The target was a phasin domain-containing protein from an unclassified Ensifer.

Target sequence: MYWAAYSTFLLQETACPELVQKVGARYFTEWKAELLKDAEHDGYSRNQVVSMGTMGFDEMRPKLGDEANRTKFCADAATSQP

Starting nanobody binder, numbered sequentially: QVQLVESGGGLAQAGGSLRLSCAASGRTYLIQSSAWFRQPPGKEREFVAAGLKLFGDTYYADSVKGRFTISRDNAKNTVYLQMNSLKPEDTAVYYCAASGSWEALLEEEFDYWGQGTQVTVSS

This is the structural model for those sequences.
């Protein structure tokens, strides 16, 4: 689902400061833009993907308040970089 | 779109080990959950193992707990199933599956499927 991937980028960008420092904030802006372009080409509304992605981000963000969860999430994200 | 390709299947003796691989390509950023299913001869396809990306949670069918391990190598976009202490009843076509949903466990929740790889365990 495009919206879940959008949520994941938002979570990485907001919860993983070491990742953001490594790849730069522009990385997330560019990947979210590419994701939305891909979704539009596949017939999904950009506005719906952003809306649902923001809702998913809000739902999952509290779980990253647990330091163990945040550490696992950010470590995994760091190994997913190109 | 996401493409999945399994490898590593083949013949094993009871008590032996095999490691299956599932290489993902395409828009791999869509993948939030990965799983292995298997279809024994003449039976319905059944759940084997799942791994969720967000917090690394893993789930196993009771019949494989303690013997099989699902893992992931993000740099290679590859998911593995390490199968130890193999039994004749593990004989099946093994399928890799991936979902764009964070908590997919049921067969219908998986959006992408590989072609399957045969595993045969002889006594």
């Amino acid at each position: 689902m495009y919206w879940a991937a959008y949520s994941t980028f938002l979570l990485q960008e907001t919860a993983c400061p070491e990742l953001v420092q490594k790849v730069g904030a522009r990385y997330f802006t560019e990947w979210k833009a590419e994701l939305l372009k891909d979704a539009e080409h596949d017939g999904y509304s950009r506005n719906q993907v952003v809306s649902m992605g923001t809702m998913g981000f809000d739902e999952m963000r509290p779980k990253l308040g647990d330091e163990a969860n945040r550490t696992k999430f950010c470590a995994d994200a760091a190994t997913s970089q190109p | 779109q996401v493409q999945l390709v399994e490898s590593g299947g083949g013949l094993a003796q009871a008590g032996g080990s095999l490691r299956l691989s599932c290489a993902a390509s395409g828009r791999t950023y869509l993948i939030q959950s990965s799983a292995w299913f298997r279809q024994p001869p003449g039976k319905e396809r059944e759940f084997v193992a799942a791994g969720l990306k967000l917090f690394g949670d893993t789930y196993y069918a009771d019949s494989v707990k303690g013997r099989f391990t699902i893992s992931r190598d993000n740099a290679k976009n590859t998911v593995y199933l390490q199968m130890n202490s193999l039994k004749p009843e593990d004989t099946a076509v093994y399928y890799c599956a991936a979902s764009g949903s964070w908590e997919a466990l049921l067969e219908e929740e998986f959006d992408y499927w590989g072609q399957g790889t045969q595993v045969t365990v002889s006594s």

All structures and binding effects described here were computational predictions, not experimental measurements.

The first design changed binder tryptophan 102 to valine and was predicted to perform far worse against the target than the starting nanobody. From CDR3, Trp102 had rested against target Trp3, Ala4, Ser7, Gly56 and Met60 and hydrogen-bonded to Thr8. The variant could not be placed reliably on the target, suggesting that valine was too small to replace the indole across this surface. The starting nanobody remained the incumbent.

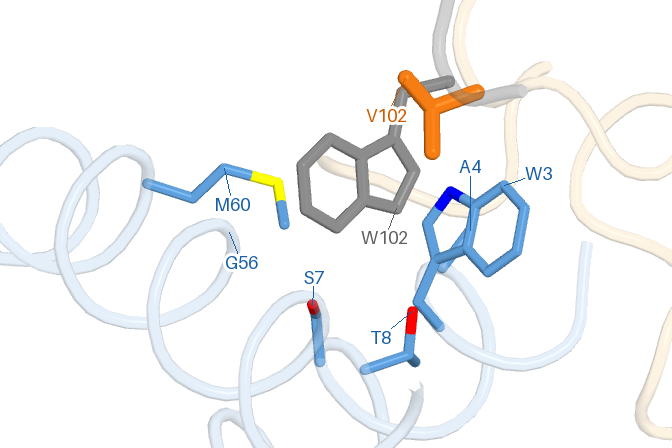
Tryptophan 102 to valine near target Trp3, Thr8 and Met60, with the old side chain gray, the new one orange and target residues blue. These views use one predicted model apiece and draw its polar contacts as dashes; only those that persist from model to model count as bonds in the text.

The next design combined arginine 27 to tyrosine with tyrosine 29 to glutamate in CDR1, and predicted affinity fell sharply. Binder Arg27 had formed salt bridges with target Asp38 and Asp42 and a hydrogen bond to Tyr2. Binder Tyr29 had lain against target Ala5, Trp31 and Leu35 while hydrogen-bonding to Asp38. No dependable binding geometry emerged. Trading positive for negative charge near the aspartates was plausibly costly, although the replacements were not separated.

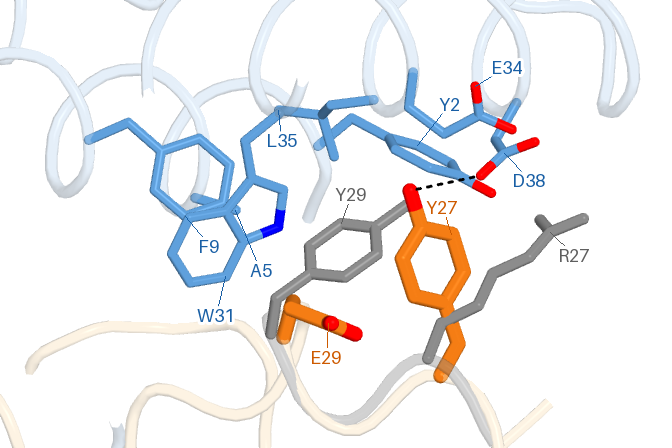
Tyrosine 29 to glutamate and arginine 27 to tyrosine, with target Tyr2, Trp31, Leu35 and Asp38.

The computed effect of leucine 30 to valine with tryptophan 102 to serine was strongly detrimental. Binder Leu30, in CDR1, had contacted target Tyr2, but the variant's position on the target was uncertain. Loss of the indole may have sufficed, as in the first design.

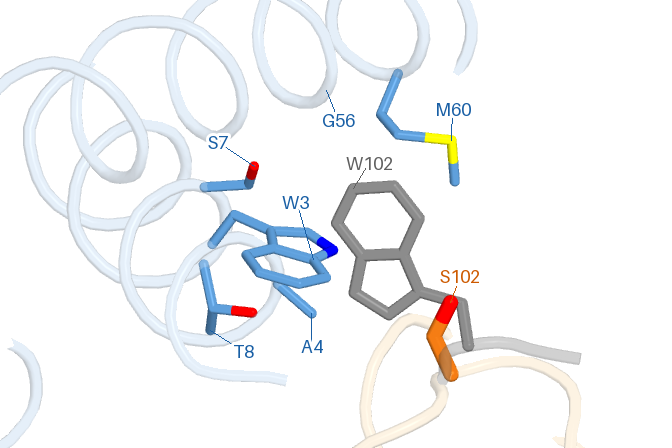
Tryptophan 102 to serine, with target Trp3, Ala4, Thr8 and Met60.

With leucine 54 to phenylalanine and phenylalanine 55 to leucine in CDR2, the binder was expected to bind more tightly. Leu54 had contacted target Met60 and Phe73, and Phe54 also reached Lys63 and Leu64. These had been partners of binder Phe55, whose successor retained only target Asn69. Binder Gln32 gained contact with target Ala4, while binder Trp102 lost its bond to target Thr8. The largely nonpolar patch apparently accommodated a ring better from position 54. Both replacements entered the incumbent.

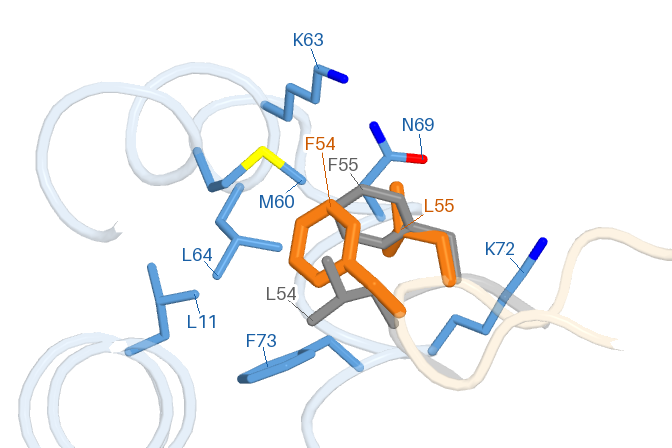
Leucine 54 to phenylalanine and phenylalanine 55 to leucine, with target Met60, Lys63, Leu64, Asn69 and Phe73.

Against the target, the phenylalanine 54 to tyrosine variant was predicted to perform far worse than the incumbent. Tyr54 exchanged target Leu64 for Leu11 and hydrogen-bonded to the Met60 backbone. Other contacts formed, including a salt bridge from binder Asp57 to target Lys72, but binder framework residue Asn74 lost its hold on target Thr79 and Ser80. Accommodating a hydroxyl in a nonpolar site may have shifted the binder unfavorably.

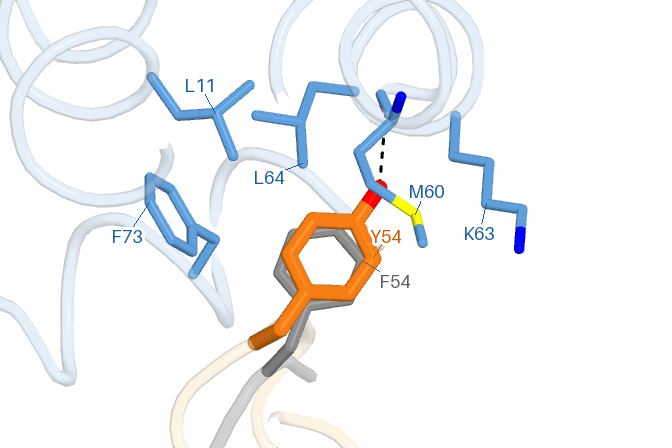
Phenylalanine 54 to tyrosine, with target Leu11, Met60, Leu64 and Phe73.

Arginine 27 to glutamine with leucine 55 to valine greatly decreased modelled affinity. Binder Gln27 lacked the salt bridges and only grazed target Tyr2 and Asp38, while binder Val55 still met target Asn69. Hydrogen bonds from binder Gln1 to target Asp42 and from binder Asn74 to target Ser80 also disappeared. Weaker engagement of the acidic patch was a possible cause, but neither replacement was tested alone.

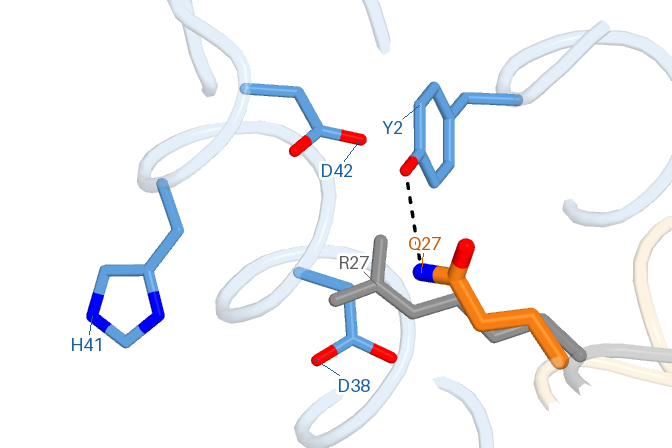
Arginine 27 to glutamine, with target Tyr2, Asp38, His41 and Asp42.

The predicted effect of serine 101 to glutamate on binding was neutral. Neither side chain at this CDR3 position made a persistent target contact, which probably explained why the added charge was tolerated. The incumbent was retained.

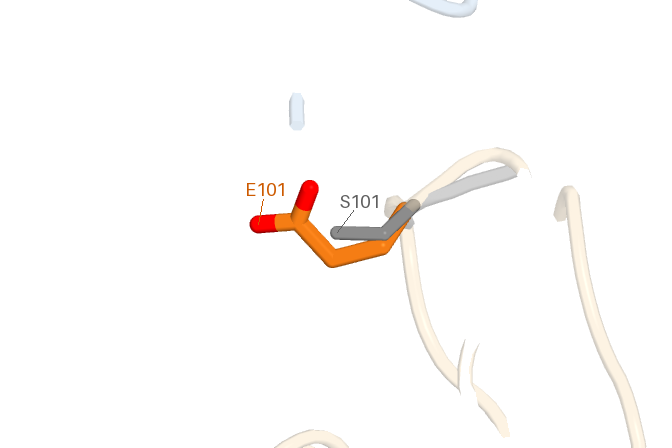
Serine 101 to glutamate, with no target residue close enough to be drawn.

With leucine 30 to phenylalanine and leucine 55 to tryptophan, the binder was expected to bind much less tightly. Binder Phe30 preserved the contact with target Tyr2. Binder Trp55 extended beyond target Asn69 to Met60 and Lys63, and its backbone bonded to Lys72. However, binder Phe54 lost target Lys63, and binder Asn74 lost its bond to target Thr79. The bulky indole may have competed with the neighboring ring.

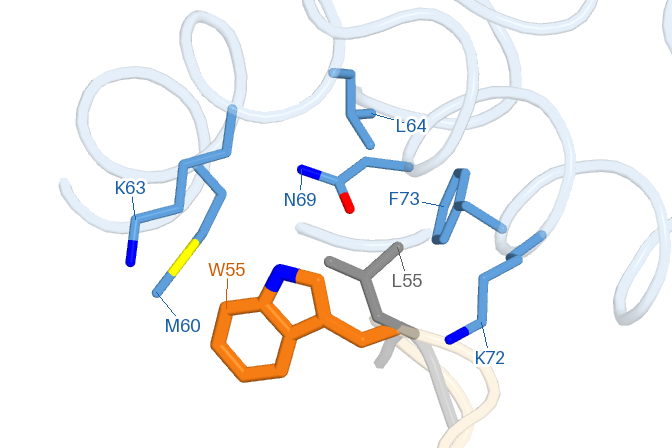
Leucine 55 to tryptophan, with target Met60, Lys63, Asn69 and Lys72.

The variant carrying arginine 27 to valine and leucine 30 to tyrosine was predicted to perform on par with the incumbent, which was kept. Binder Val27 gave up the salt bridges and scarcely reached target Asp38. Binder Tyr30 retained target Tyr2, added Met1 and hydrogen-bonded to the Met1 backbone. Binder Tyr29 and Gln32 also gained target Phe9 and Ala5, respectively. These gains may have offset the loss, and Arg27 was evidently dispensable in this combination.

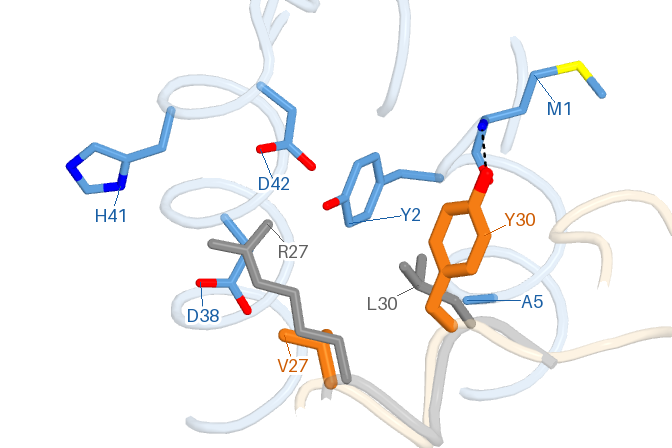
Leucine 30 to tyrosine and arginine 27 to valine, with target Met1, Tyr2, Asp38 and Asp42.

Tyrosine 29 to histidine decreased predicted affinity relative to the incumbent. Binder His29 kept target Trp31 and gained Phe9, but lost Leu35 and the hydrogen bond to Asp38. Binder Gln1 also released target Asp42. The shorter ring seemed unable to combine nonpolar contact with a bond to the aspartate as tyrosine had.

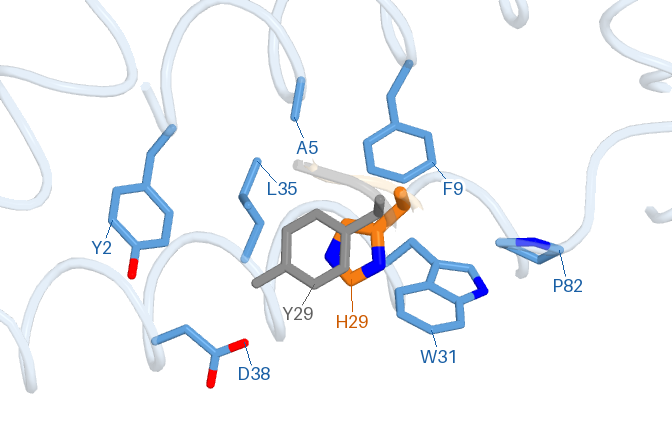
Tyrosine 29 to histidine, with target Phe9, Trp31, Leu35 and Asp38.

The modelled effect of phenylalanine 54 to valine with glycine 100 to serine was detrimental. Binder Val54 retained target Met60 but lost Lys63, Leu64 and Phe73. In CDR3, Gly100 had only brushed target Met1 and Ala4, whereas Ser100 settled against Met1. Gains elsewhere, including contact between binder Leu55 and target Met60, apparently did not compensate for an underfilled site at position 54.

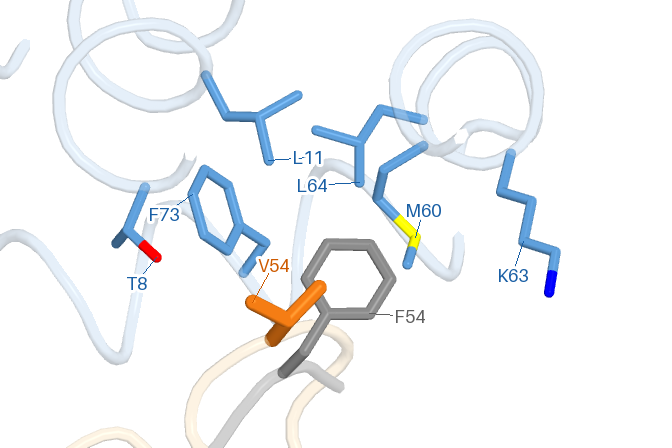
Phenylalanine 54 to valine, with target Met60, Lys63, Leu64 and Phe73.

With glutamine 32 to tyrosine and leucine 55 to aspartate, much weaker binding was expected. In CDR1, Gln32 had contacted target Ala4 and hydrogen-bonded to Thr8, while Tyr32 lay against Ala4, Ala5 and Thr8 without that bond. Binder Asp55 lost target Asn69 and only skimmed Lys72, and binder Phe54 lost target Lys63. Either the missing bond or a charge beside the nonpolar patch could have contributed.

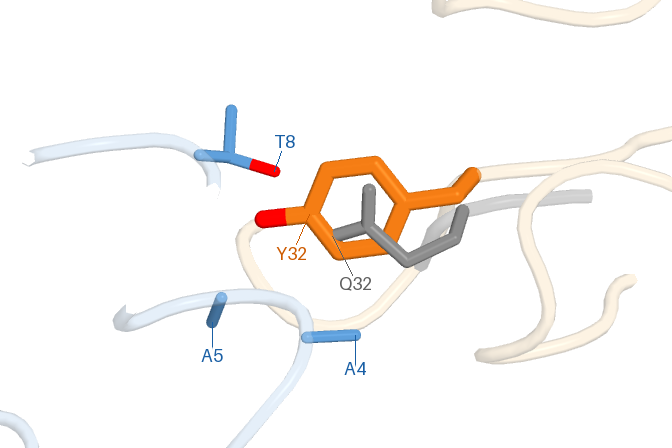
Glutamine 32 to tyrosine, with target Ala4, Ala5 and Thr8.

The design combining glycine 100 to serine with serine 101 to glutamate was predicted to perform better than the incumbent. Binder Ser100 contacted target Met1 and hydrogen-bonded to its backbone, an interaction absent with glycine, although binder Asn74 lost its bond to target Ser80. Binder Glu101 again had no lasting partner. Because it had been neutral alone, Ser100 was the likelier source of the gain. Both replacements were carried forward.

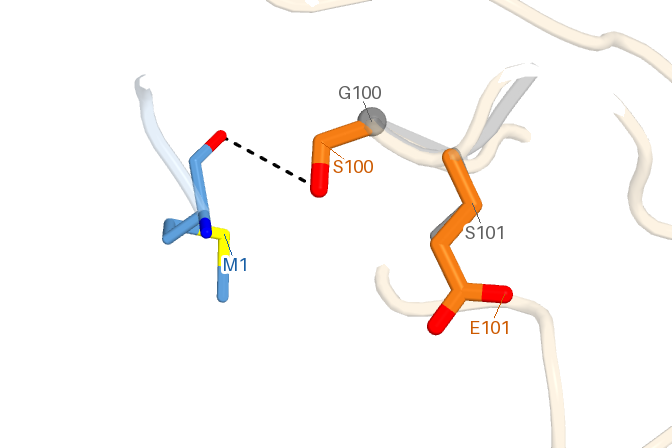
Glycine 100 to serine and serine 101 to glutamate, with target Met1.

For arginine 27 to asparagine with leucine 55 to methionine, computed affinity fell far below that of the incumbent. Binder Asn27 lost the salt bridges and the bond to target Tyr2, keeping only marginal contact with Asp38. Binder Met55 retained target Asn69 and added a backbone bond to Lys72. Elsewhere, binder Asp57 paired with target Lys72, while binder Asn74 lost a bond to target Asp76. As with glutamine, a neutral amide at position 27 may have served the acidic patch poorly.

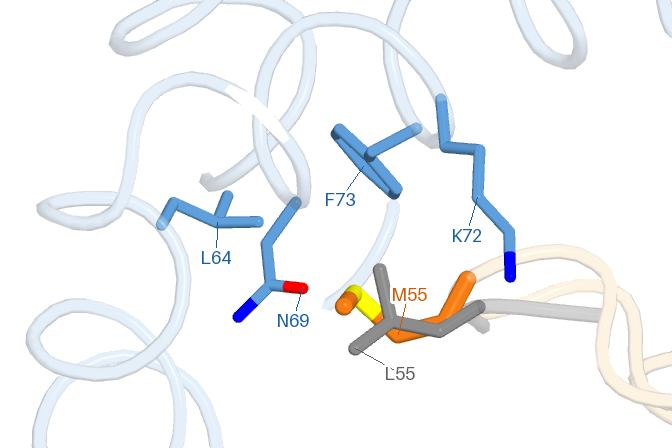
Leucine 55 to methionine, with target Leu64, Asn69, Lys72 and Phe73.

Leucine 105 to threonine had a neutral predicted effect and was not adopted. This CDR3 position had no stable target partner before or after the replacement. A new contact between binder Tyr29 and target Pro82 brought no evident benefit.

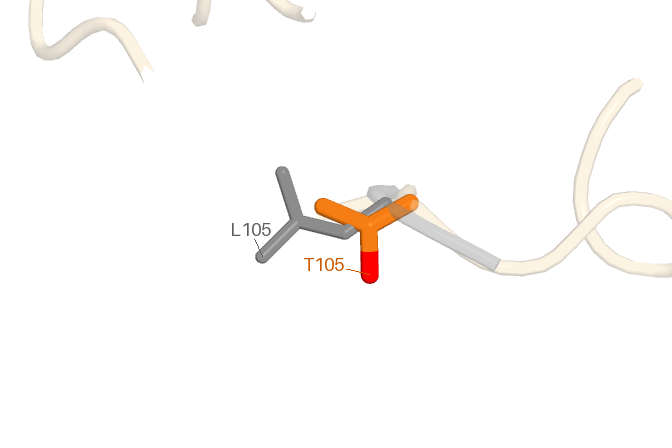
Leucine 105 to threonine, with no target residue near enough to be drawn.

With leucine 30 to glycine and tyrosine 112 to threonine, the binder was expected to bind less tightly. Binder Gly30 lost target Tyr2 and made only glancing contact with Met1 and Ala5. In CDR3, Thr112 gave up the faint contact of Tyr112 with target Met1. Removing the side chain at position 30 seemed the larger loss, and glycine may also have loosened CDR1.

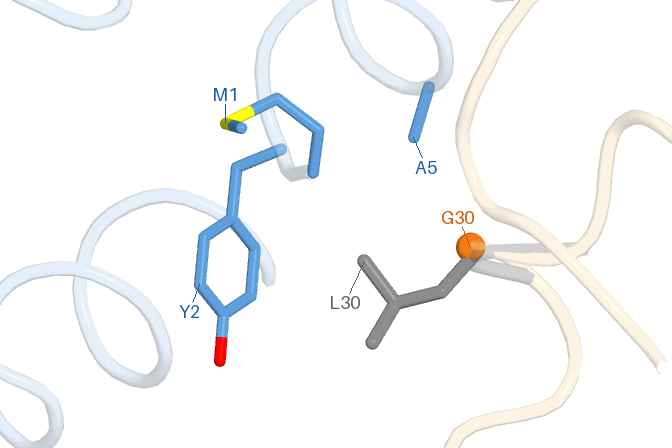
Leucine 30 to glycine, with target Met1, Tyr2 and Ala5.

Against the target, the glutamine 32 to histidine variant was predicted to outperform the incumbent. Binder His32 preserved the contact with target Ala4 and the hydrogen bond to Thr8, and added contact with Ala5 and a bond to the Ala4 backbone. Binder Tyr29 regained target Ala5, and binder Asn74 recovered its bond to target Ser80. The compact imidazole appeared to suit this helical surface by supplying both a flat face and hydrogen-bonding nitrogens. This design became the incumbent.

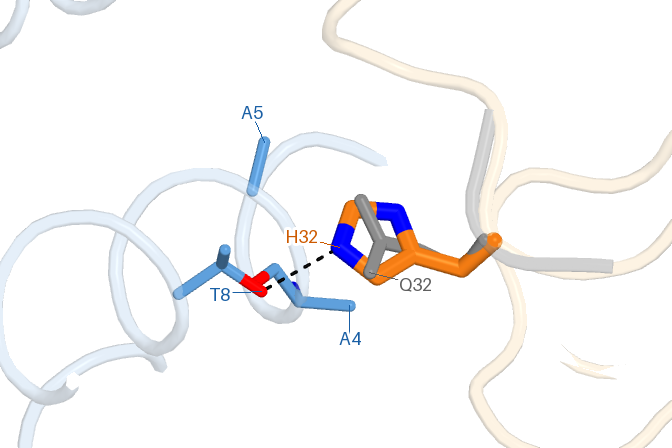
Glutamine 32 to histidine, with target Ala4, Ala5 and Thr8.

Tyrosine 29 to valine with phenylalanine 54 to proline sharply decreased predicted affinity. Binder Tyr29 had engaged target Tyr2, Ala5, Trp31, Leu35 and Asp38, while binder Phe54 had occupied the patch around target Met60 and Phe73. No trustworthy arrangement of the complex was obtained. Both aromatic anchors were removed together, and proline may also have distorted CDR2.

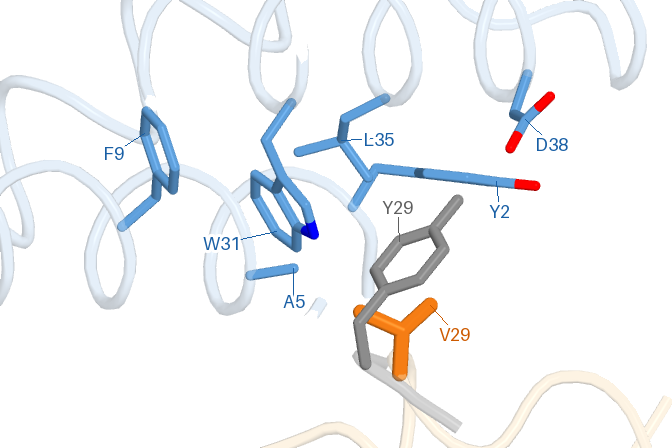
Tyrosine 29 to valine, with target Tyr2, Ala5, Trp31, Leu35 and Asp38.

The computed effect of leucine 55 to phenylalanine was detrimental. Binder Phe55 reached target Met60, Lys63 and Leu64 in addition to Asn69, but binder Phe54 lost Lys63 and Leu64 while gaining target Thr8. Binder His32 also lost its bond to the target Ala4 backbone. The adjacent rings apparently competed for the same patch, so the broader contact at position 55 came at the expense of position 54.

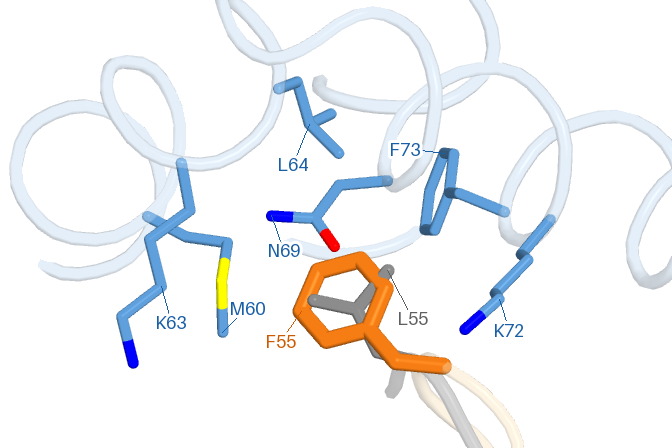
Leucine 55 to phenylalanine, with target Met60, Lys63, Leu64 and Asn69.

The best design overall carried glutamine 32 to histidine, leucine 54 to phenylalanine, phenylalanine 55 to leucine, glycine 100 to serine and serine 101 to glutamate. It was predicted to bind far better than the starting nanobody, and its interface was modelled with confidence.

Final binder sequence: QVQLVESGGGLAQAGGSLRLSCAASGRTYLIHSSAWFRQPPGKEREFVAAGLKFLGDTYYADSVKGRFTISRDNAKNTVYLQMNSLKPEDTAVYYCAASSEWEALLEEEFDYWGQGTQVTVSS

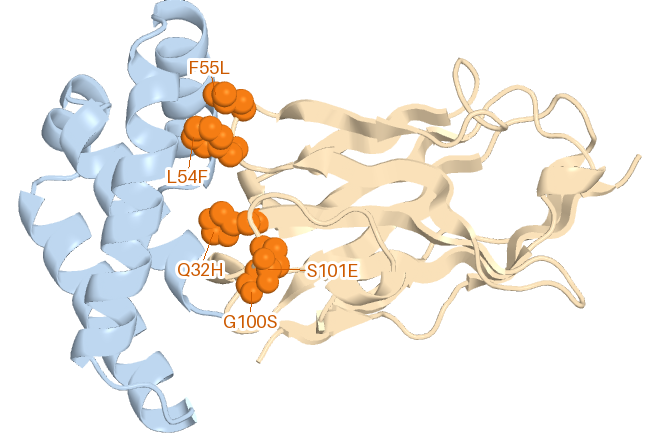
The final complex, with the target pale blue, the binder pale orange and side chains differing from the start shown as orange spheres.

Overall, the predictions favored three aromatic anchors on the binder: Trp102 against target Ala4, Ser7 and Met60; Tyr29 across target Trp31 and Leu35 with a bond to Asp38; and Phe54 among target Met60, Lys63, Leu64 and Phe73. Beside Phe54, they favored a moderately sized leucine at position 55. They also favored compact hydrogen-bonding side chains facing the target's N-terminal region, with His32 at target Ala4 and Thr8 and probably Ser100 at target Met1, together with a substantial side chain at binder position 30 against target Tyr2.

At the target's acidic sites, binder Arg27 paired with Asp38 and Asp42, and its replacement was tolerated only as valine accompanied by binder Tyr30. Binder Lys53, Arg72 and Asn74 engaged target Asp76, with Asn74 also reaching Thr79 and Ser80, although none was varied. Binder positions 101 and 105 tolerated the replacements tried. The predictions argued against shrinking the aromatic anchors, adding a hydroxyl to the ring at position 54, or placing a second ring at position 55.